# Designing a minibinder for a Francisella helix-turn-helix protein

The target is a helix-turn-helix domain-containing protein from Francisella, possibly just one domain of it.

Target sequence: MTHRHLTLSNRYCIEELLKLGYSTLQISKKIGYSETTIKKELSRNSIKGKYDADTAQKLYESRRSSNNHKLSDR

Starting binder: PKRVLIIALIEGKPPIVISVPFEEAREALREALEALGVPPDEIVNIQPNFLVINEDTGSSAMYSEKGKISAEELMEKFDRFLEENQ

A model of the two together, with the target as the first chain:
């Protein structure tokens, strides 16, 4: 088992599975990530309750860059 | 019934994002590659994500290996994936 970040391809998969009505637990099992990972993705990278894979990817990239600066000195 | 989710991020092309019944999956990907004008022999970067879902049992299987391959090779990998998950 290898820890890895969600990819853009994963984000399209999440978007389509949400359209089909799957829960965060079901999505996590289908694409091989923890449910916590899926919940954090949806919480952090949705806009006004709507999840869009391209937008989510851009928000993720922006947050990752900012987090790398803030906490690396602790 | 079974459903197939087909995602393919192909260098220089719009994303392929398809959700169809299992029986339609092979032709759906073939038609999408033709519609995008992806030459069958040209080697390009492709990030596939194939997911089959048995809607009756909830079981699923996924294929997501990226690579520098042709559309023809992508179809061969997809055919193998479908056969493994009949």
């Amino acid at each position: 088992m290898t820890h890895r970040h969600l990819t853009l391809s994963n984000r399209y998969c999440i978007e389509e599975l949400l359209k089909l009505g799957y829960s965060t637990l079901q999505i996590s099992k289908k694409i091989g990530y923890s449910e916590t990972t899926i919940k954090k993705e949806l919480s952090r990278n949705s806009i006004k309750g709507k999840y869009d894979a391209d937008t989510a990817q851009k928000l993720y990239e922006s947050r990752r860059s900012s987090n790398n600066h803030k906490l690396s000195d602790r | 019934p079974k459903r197939v989710l087909i995602i393919a991020l192909i260098e220089g092309k719009p994303p392929i994002v398809i959700s169809v019944p299992f029986e339609e999956a092979r032709e759906a990907l073939r038609e999408a590659l033709e519609a995008l004008g992806v030459p069958p022999d040209e080697i390009v970067n492709i990030q596939p994500n194939f997911l089959v879902i048995n809607e009756d049992t909830g079981s699923s299987a996924m294929y997501s290996e990226k690579g520098k391959i042709s559309a023809e090779e992508l179809m061969e990998k997809f055919d193998r994936f479908l056969e493994e998950n009949q």

All structures and outcomes here are model predictions, and none has been measured in an experiment.

## The strands facing target Leu17 and Lys30

Q: What does Arg3Lys/Leu51Asn do to the starting binder?

A: It is predicted to bind far worse, with no reliable placement on the target. In the starting design, binder Arg3 rests against target Leu20, and binder Leu51 against target Leu17 and Lys30. A small polar amide probably suits that greasy patch poorly, though either mutation could be responsible.

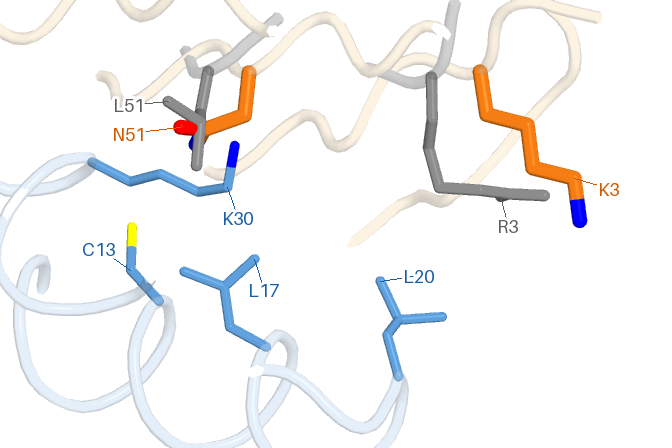
Binder mutations Arg3Lys/Leu51Asn near target Cys13, Leu17, Leu20 and Lys30, with old side chains gray, new ones orange and target residues blue. Dashes in these pictures mark polar contacts in a single prediction; a bond that most other predictions lack is treated as absent in the text.

Q: How does Leu51Ala/Ser60His compare with the starting design, still the current lead?

A: It comes out far behind in the prediction, and its binding position is uncertain. Alanine lacks the reach that binder Leu51 uses to cover target Leu17 and Lys30. Histidine also adds bulk where binder Ser60 only grazes target Lys30.

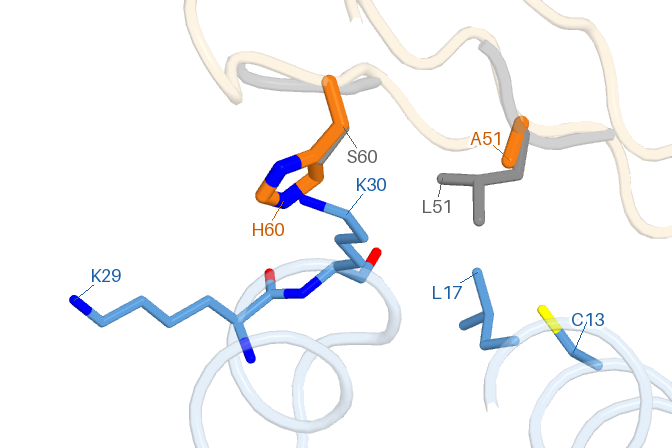
Binder mutations Leu51Ala/Ser60His, laid onto the earlier design's pose, with target Cys13, Leu17, Lys29 and Lys30.

Q: What happens with two aromatic rings on the binder's fourth strand, Gly58Trp/Ser60Tyr?

A: The pair is predicted to destabilize the complex greatly, leaving no trustworthy arrangement. In the current lead, the backbone of binder Gly58 hydrogen-bonds to target Lys30, with the small binder Ser60 nearby. Two large rings may crowd this edge.

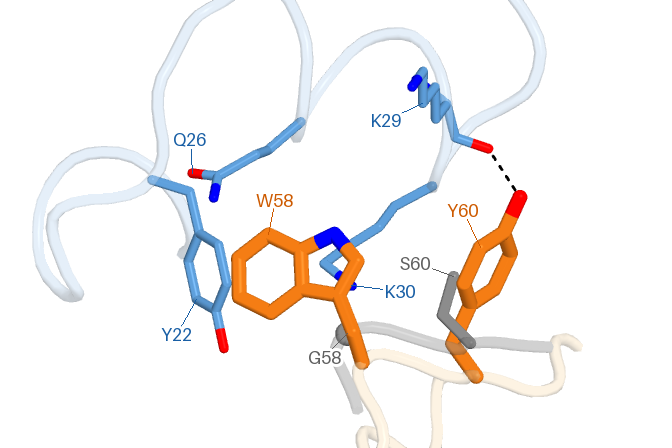
Binder mutations Gly58Trp/Ser60Tyr with target Tyr22, Gln26, Lys29 and Lys30.

Q: How does the binder respond to Ile7Thr/Leu51Trp?

A: The calculation strongly disfavors it and cannot settle how it docks. Binder Ile7 lies against target Ser9, Tyr12 and Cys13, and threonine offers less nonpolar surface there. Tryptophan is hydrophobic but may be too large for the space binder Leu51 fills.

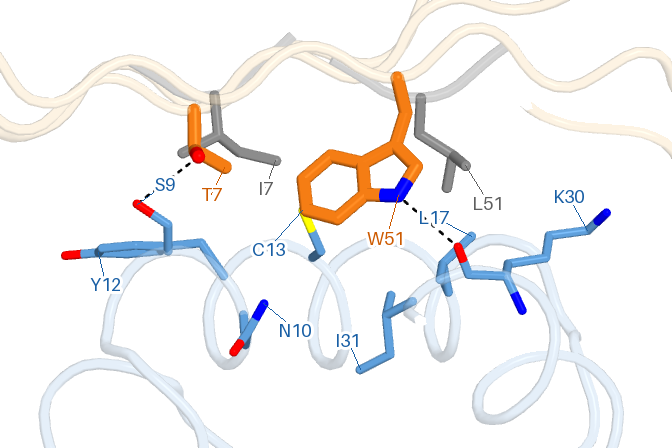
Binder mutations Ile7Thr/Leu51Trp with target Ser9, Asn10, Tyr12, Cys13, Leu17, Lys30 and Ile31.

Q: What is the effect of Leu5Ile/Ile53Arg?

A: This design is predicted to bind much more weakly, again without a dependable pose. Binder Leu5 meets target Cys13, Glu16 and Leu17, where isoleucine's earlier branching could alter the fit. Binder Ile53 meets target Tyr22 and Lys30, so arginine might bring two positive charges together.

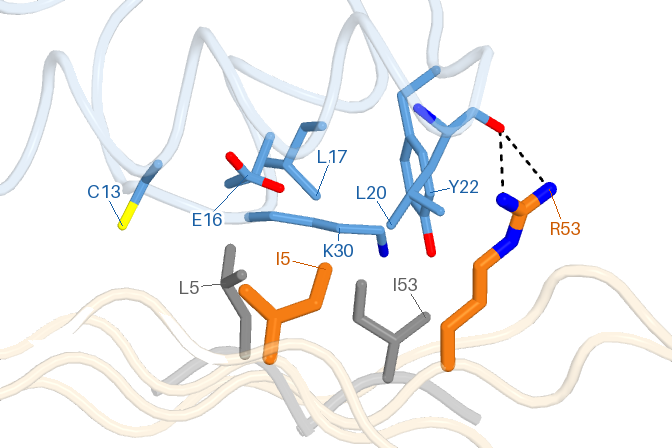
Binder mutations Leu5Ile/Ile53Arg with target Cys13, Glu16, Leu17, Leu20, Tyr22 and Lys30.

Q: Where does Asn49Glu/Ile53Met stand?

A: It comes out behind in the prediction. Binder Glu49 hydrogen-bonds to target Ser9, which the asparagine only brushes. Binder Met53 keeps the isoleucine's contacts with target Tyr22 and Lys30 and adds Leu17 and Leu20. These gains do not explain the setback, and they show that more contact need not mean a better design.

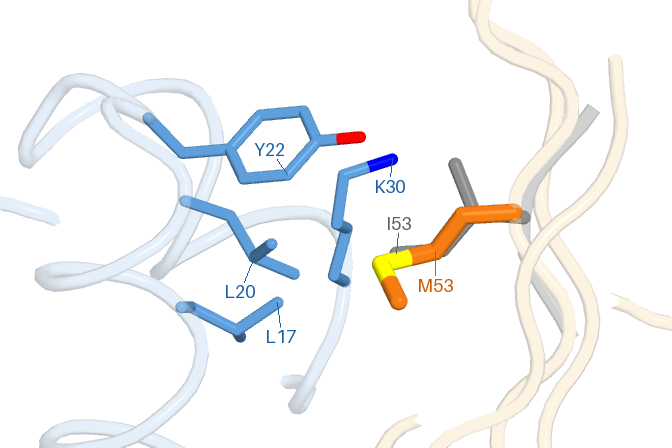
Binder mutation Ile53Met with target Leu17, Leu20, Tyr22 and Lys30.

Q: What follows from trimming two side chains with Leu5Ala/Glu55Ala?

A: The design is predicted to bind far worse, and the model cannot place it with confidence. Binder Glu55 has only a glancing contact with target Tyr22, whereas binder Leu5 spans target Cys13, Glu16 and Leu17. Losing the leucine seems the likelier cause, although it is not tested alone.

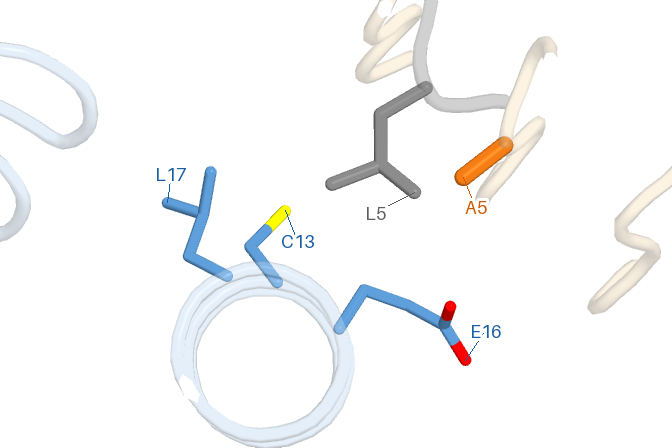
Binder mutation Leu5Ala with target Cys13, Glu16 and Leu17.

## The rim, from target Ser9 to Gln26

Q: What do two acidic side chains, Gln47Glu/Gly58Asp, do?

A: They are predicted to stabilize the complex, and this design becomes the current lead. On the third strand, binder Gln47 only skims target Ser9. Glu47 sits against it and hydrogen-bonds to target Thr7, Ser9 and the Ser9 backbone.

On the fourth strand, binder Asp58 replaces the glycine's backbone hydrogen bond with a salt bridge to target Lys30 and a hydrogen bond to target Gln26. Carboxylates suit hydroxyls, backbone NH groups and lysine charges, so both mutations plausibly contribute.

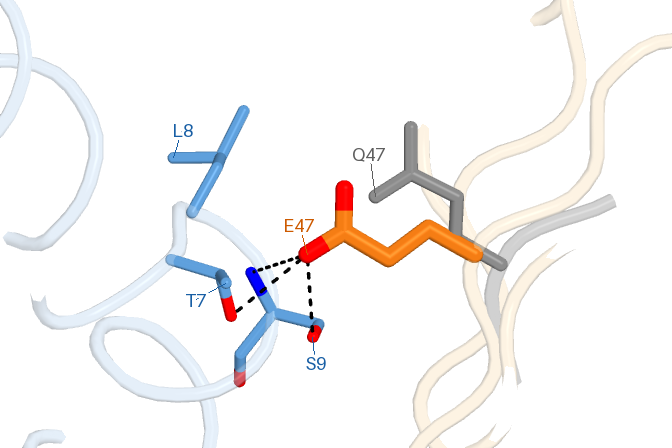
Binder mutation Gln47Glu with target Thr7, Leu8 and Ser9.

Q: How does Glu31Leu/Pro48Tyr fare on top of those mutations?

A: It is predicted to bind more tightly and takes over as the current lead. Binder position 31, in the first helix, makes no lasting target contact with either side chain, and binder Tyr48 just brushes target Ser9, as the proline does.

The gains appear elsewhere. Binder Glu47 hydrogen-bonds to the backbone of target Leu8, binder Asn49 hydrogen-bonds to target Ser9, and binder Leu5 lies against target Cys13. Proline fits strands poorly, so replacing it may help position its neighbors, but its share is not isolated.

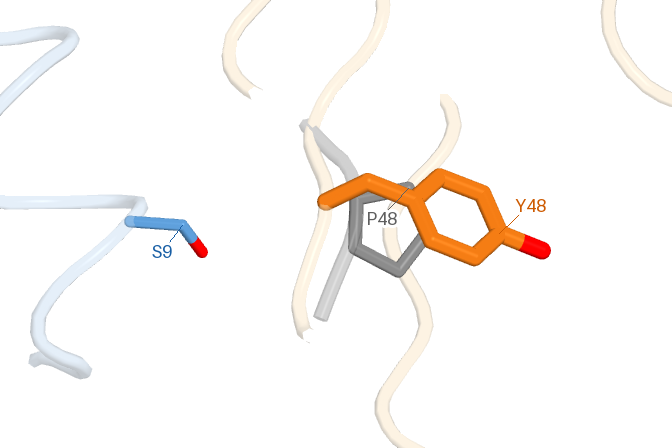
Binder mutation Pro48Tyr with target Ser9.

## Around target Ser9 and Tyr12, and the binder's outer positions

Q: What does Pro15Leu/Ser64Thr change?

A: It is predicted to destabilize the complex substantially. Binder Leu15 still touches target Tyr12, as the loop proline does, but binder Val17 loses its contact with that ring. Binder position 64 stays at the fringe of target Ser9. The rigid proline may hold the loop and the following strand in place.

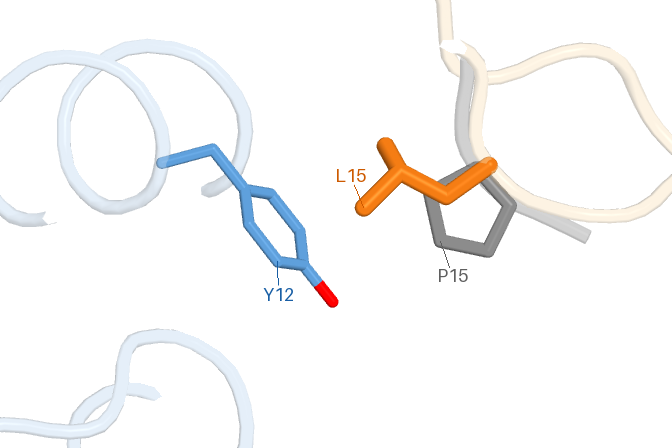
Binder mutation Pro15Leu with target Tyr12.

Q: What happens when Ser64Thr has a different partner, in Val38Asp/Ser64Thr?

A: The prediction is essentially unchanged, and the current lead stays. Binder position 38, in a loop, has no consistent target contact, and binder Thr64 still only skims target Ser9. Binder Asn49 loses its hydrogen bond to that serine at no evident cost. Since Ser64Thr is tolerated here, Pro15Leu is the likelier cause of the previous drop.

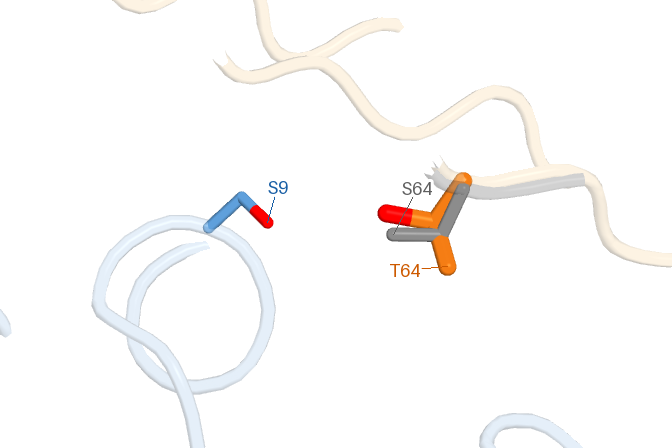
Binder mutation Ser64Thr with target Ser9.

Q: How does Tyr48Pro/Leu51Phe compare?

A: It falls far behind in the prediction. Binder Phe51 keeps the contact with target Lys30 but trades Leu17 for Cys13 and Ile31. The restored binder Pro48 makes no persistent target contact, and binder Glu47 loses its hydrogen bonds to target Thr7 and the Leu8 and Ser9 backbone. This fits the idea that proline misaligns the strand, though the larger ring could also shift the binder.

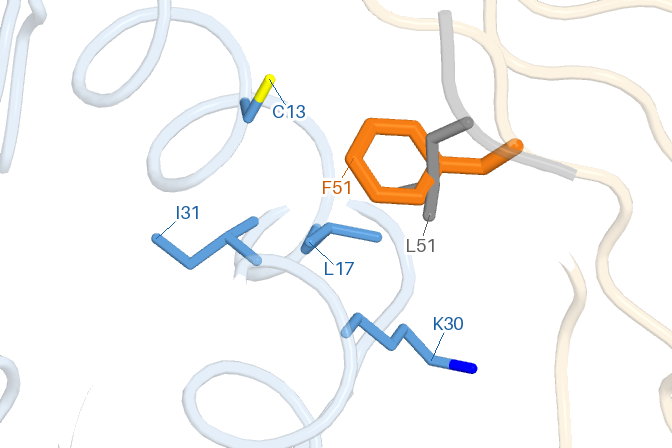
Binder mutation Leu51Phe with target Cys13, Leu17, Lys30 and Ile31.

Q: What is the result of Leu9Tyr/Ile53Val?

A: Much weaker binding is predicted, and no convincing docked structure emerges. Binder Leu9 nestles against target Leu8, Ser9 and Tyr12, where tyrosine may be too bulky. Valine at binder position 53 has one carbon fewer to offer target Tyr22 and Lys30.

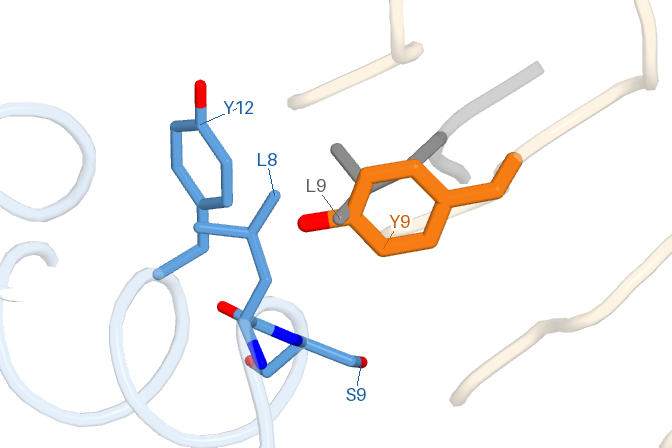
Binder mutation Leu9Tyr with target Leu8, Ser9 and Tyr12.

Q: How is Asn49Tyr/Met62Leu judged?

A: It is heavily disfavored by the calculation. Binder Tyr49 keeps the contact with target Cys13 and reaches Ile31, but gives up the asparagine's hydrogen bond to target Ser9. Binder Leu62 meets target Ile31, as the methionine does, while binder Glu47 loses its bond to the target Leu8 backbone. The Ser9 bond is dispensable in Val38Asp/Ser64Thr, so crowding or altered packing seems a likelier explanation.

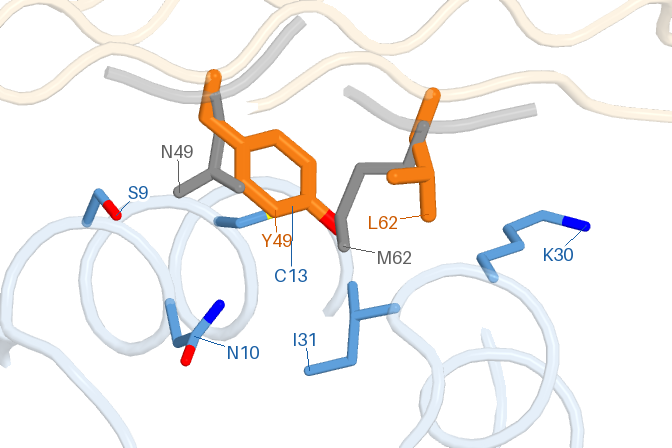
Binder mutations Asn49Tyr/Met62Leu with target Ser9, Asn10, Cys13, Lys30 and Ile31.

Q: Does Arg30Glu/Tyr63Met affect the complex?

A: It comes out about level in the prediction and is not carried forward. Neither binder position 30, in the first helix, nor 63, on the fourth strand, keeps up contact with the target before or after. That probably explains why even a charge reversal is tolerated.

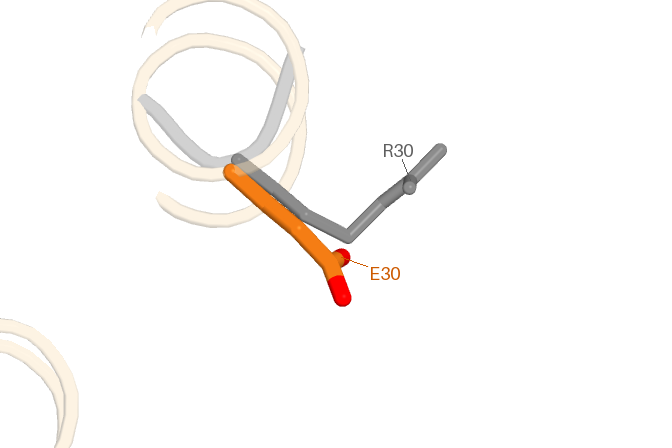
Binder mutation Arg30Glu, with no target residue close enough to be drawn.

## The first strand along the target helix

Q: What does Ile7Val/Glu55Lys do?

A: It is predicted to bind worse than the current lead. Binder Val7 keeps the contacts with target Ser9 and Tyr12, and binder position 55 still only grazes target Tyr22. However, binder Asp58 loses its salt bridge to target Lys30. The new lysine may compete for the aspartate or repel the target lysine, and valine may fill its site less well.

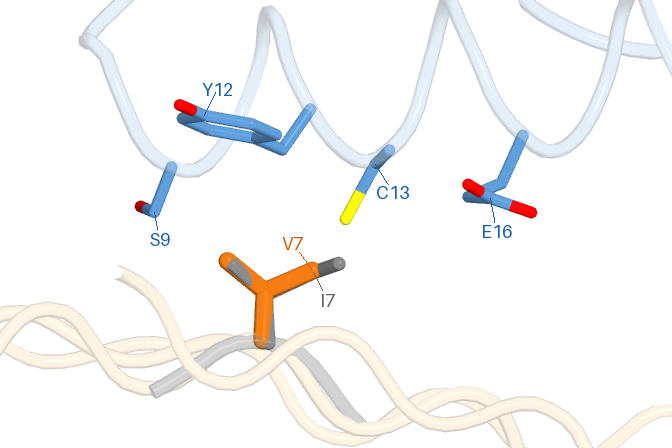
Binder mutation Ile7Val with target Ser9, Tyr12, Cys13 and Glu16.

Q: How does Leu9Gln/Glu55Met perform?

A: A large destabilization of the complex is predicted. Binder Gln9 touches target Leu8 but no longer Ser9 or Tyr12, and binder Glu47 loses its hydrogen bonds to target Ser9 and the Leu8 and Ser9 backbone. Binder Met55 only brushes target Leu20 and Tyr22, and a new contact between binder Ser19 and target Glu16 does not compensate. The leucine may help seat this end of the interface.

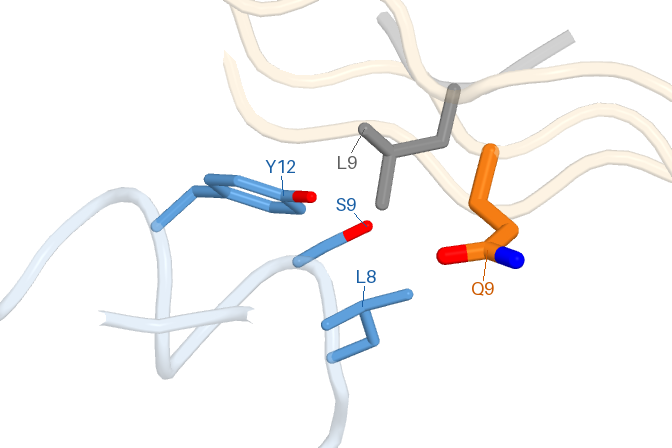
Binder mutation Leu9Gln with target Leu8, Ser9 and Tyr12.

Q: What about two leucines, Arg3Leu/Ile7Leu?

A: The design is predicted to bind far more weakly. Binder Leu3 scarcely reaches target Leu20, which the long arginine covers. Binder Leu7 keeps target Tyr12 but exchanges Ser9 for Cys13. Binder Leu5 also loses target Cys13, and the salt bridge from binder Asp58 to target Lys30 disappears. Side-chain shape seems to matter here as well as hydrophobicity.

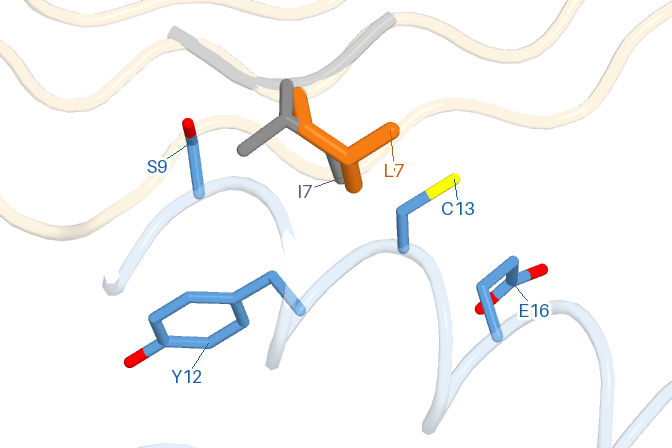
Binder mutation Ile7Leu with target Ser9, Tyr12, Cys13 and Glu16.

## What this target wants from a binder

The best design overall carries Glu31Leu/Gln47Glu/Pro48Tyr/Gly58Asp. It is predicted to bind far better than the starting binder, with a confidently modelled interface.

Final binder: PKRVLIIALIEGKPPIVISVPFEEAREALRLALEALGVPPDEIVNIEYNFLVINEDTDSSAMYSEKGKISAEELMEKFDRFLEENQ

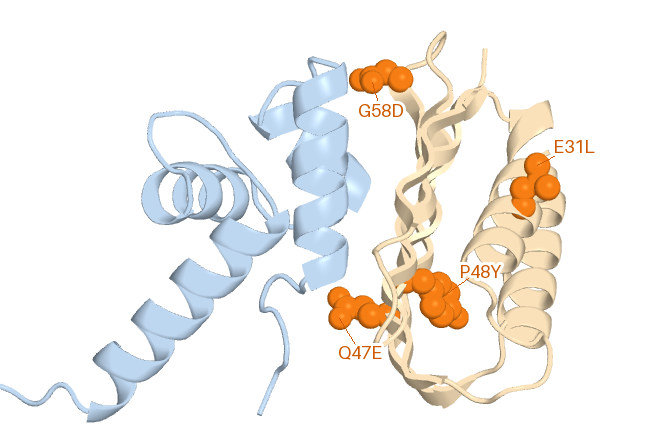
The whole final complex, with the target pale blue, the binder pale orange and side chains that differ from the start as orange spheres.

The predictions favor a closely fitted, mostly nonpolar face. Binder Leu5, Ile7, Leu9, Pro15 and Val17 cover the target helix from Leu8 to Glu16, and binder Arg3 reaches target Leu20. Binder Leu51, Ile53 and Met62 cover target Leu17, Tyr22, Lys30 and Ile31.

At the rim, they favor acidic side chains: binder Glu47 for target Thr7, Leu8 and Ser9, and binder Asp58 for target Lys30. A compact Asn49 and a tyrosine rather than proline at binder position 48 accompany the hydrogen bonds around target Ser9.

The calculations argue against shrinking, enlarging, reshaping or adding polarity to binder positions 5, 7, 9, 51 and 53. They also caution against replacing binder Pro15, putting large rings at 49, 58 and 60, or adding positive charge near target Lys30. Because every design changes two positions at once, these preferences for single residues remain inferences.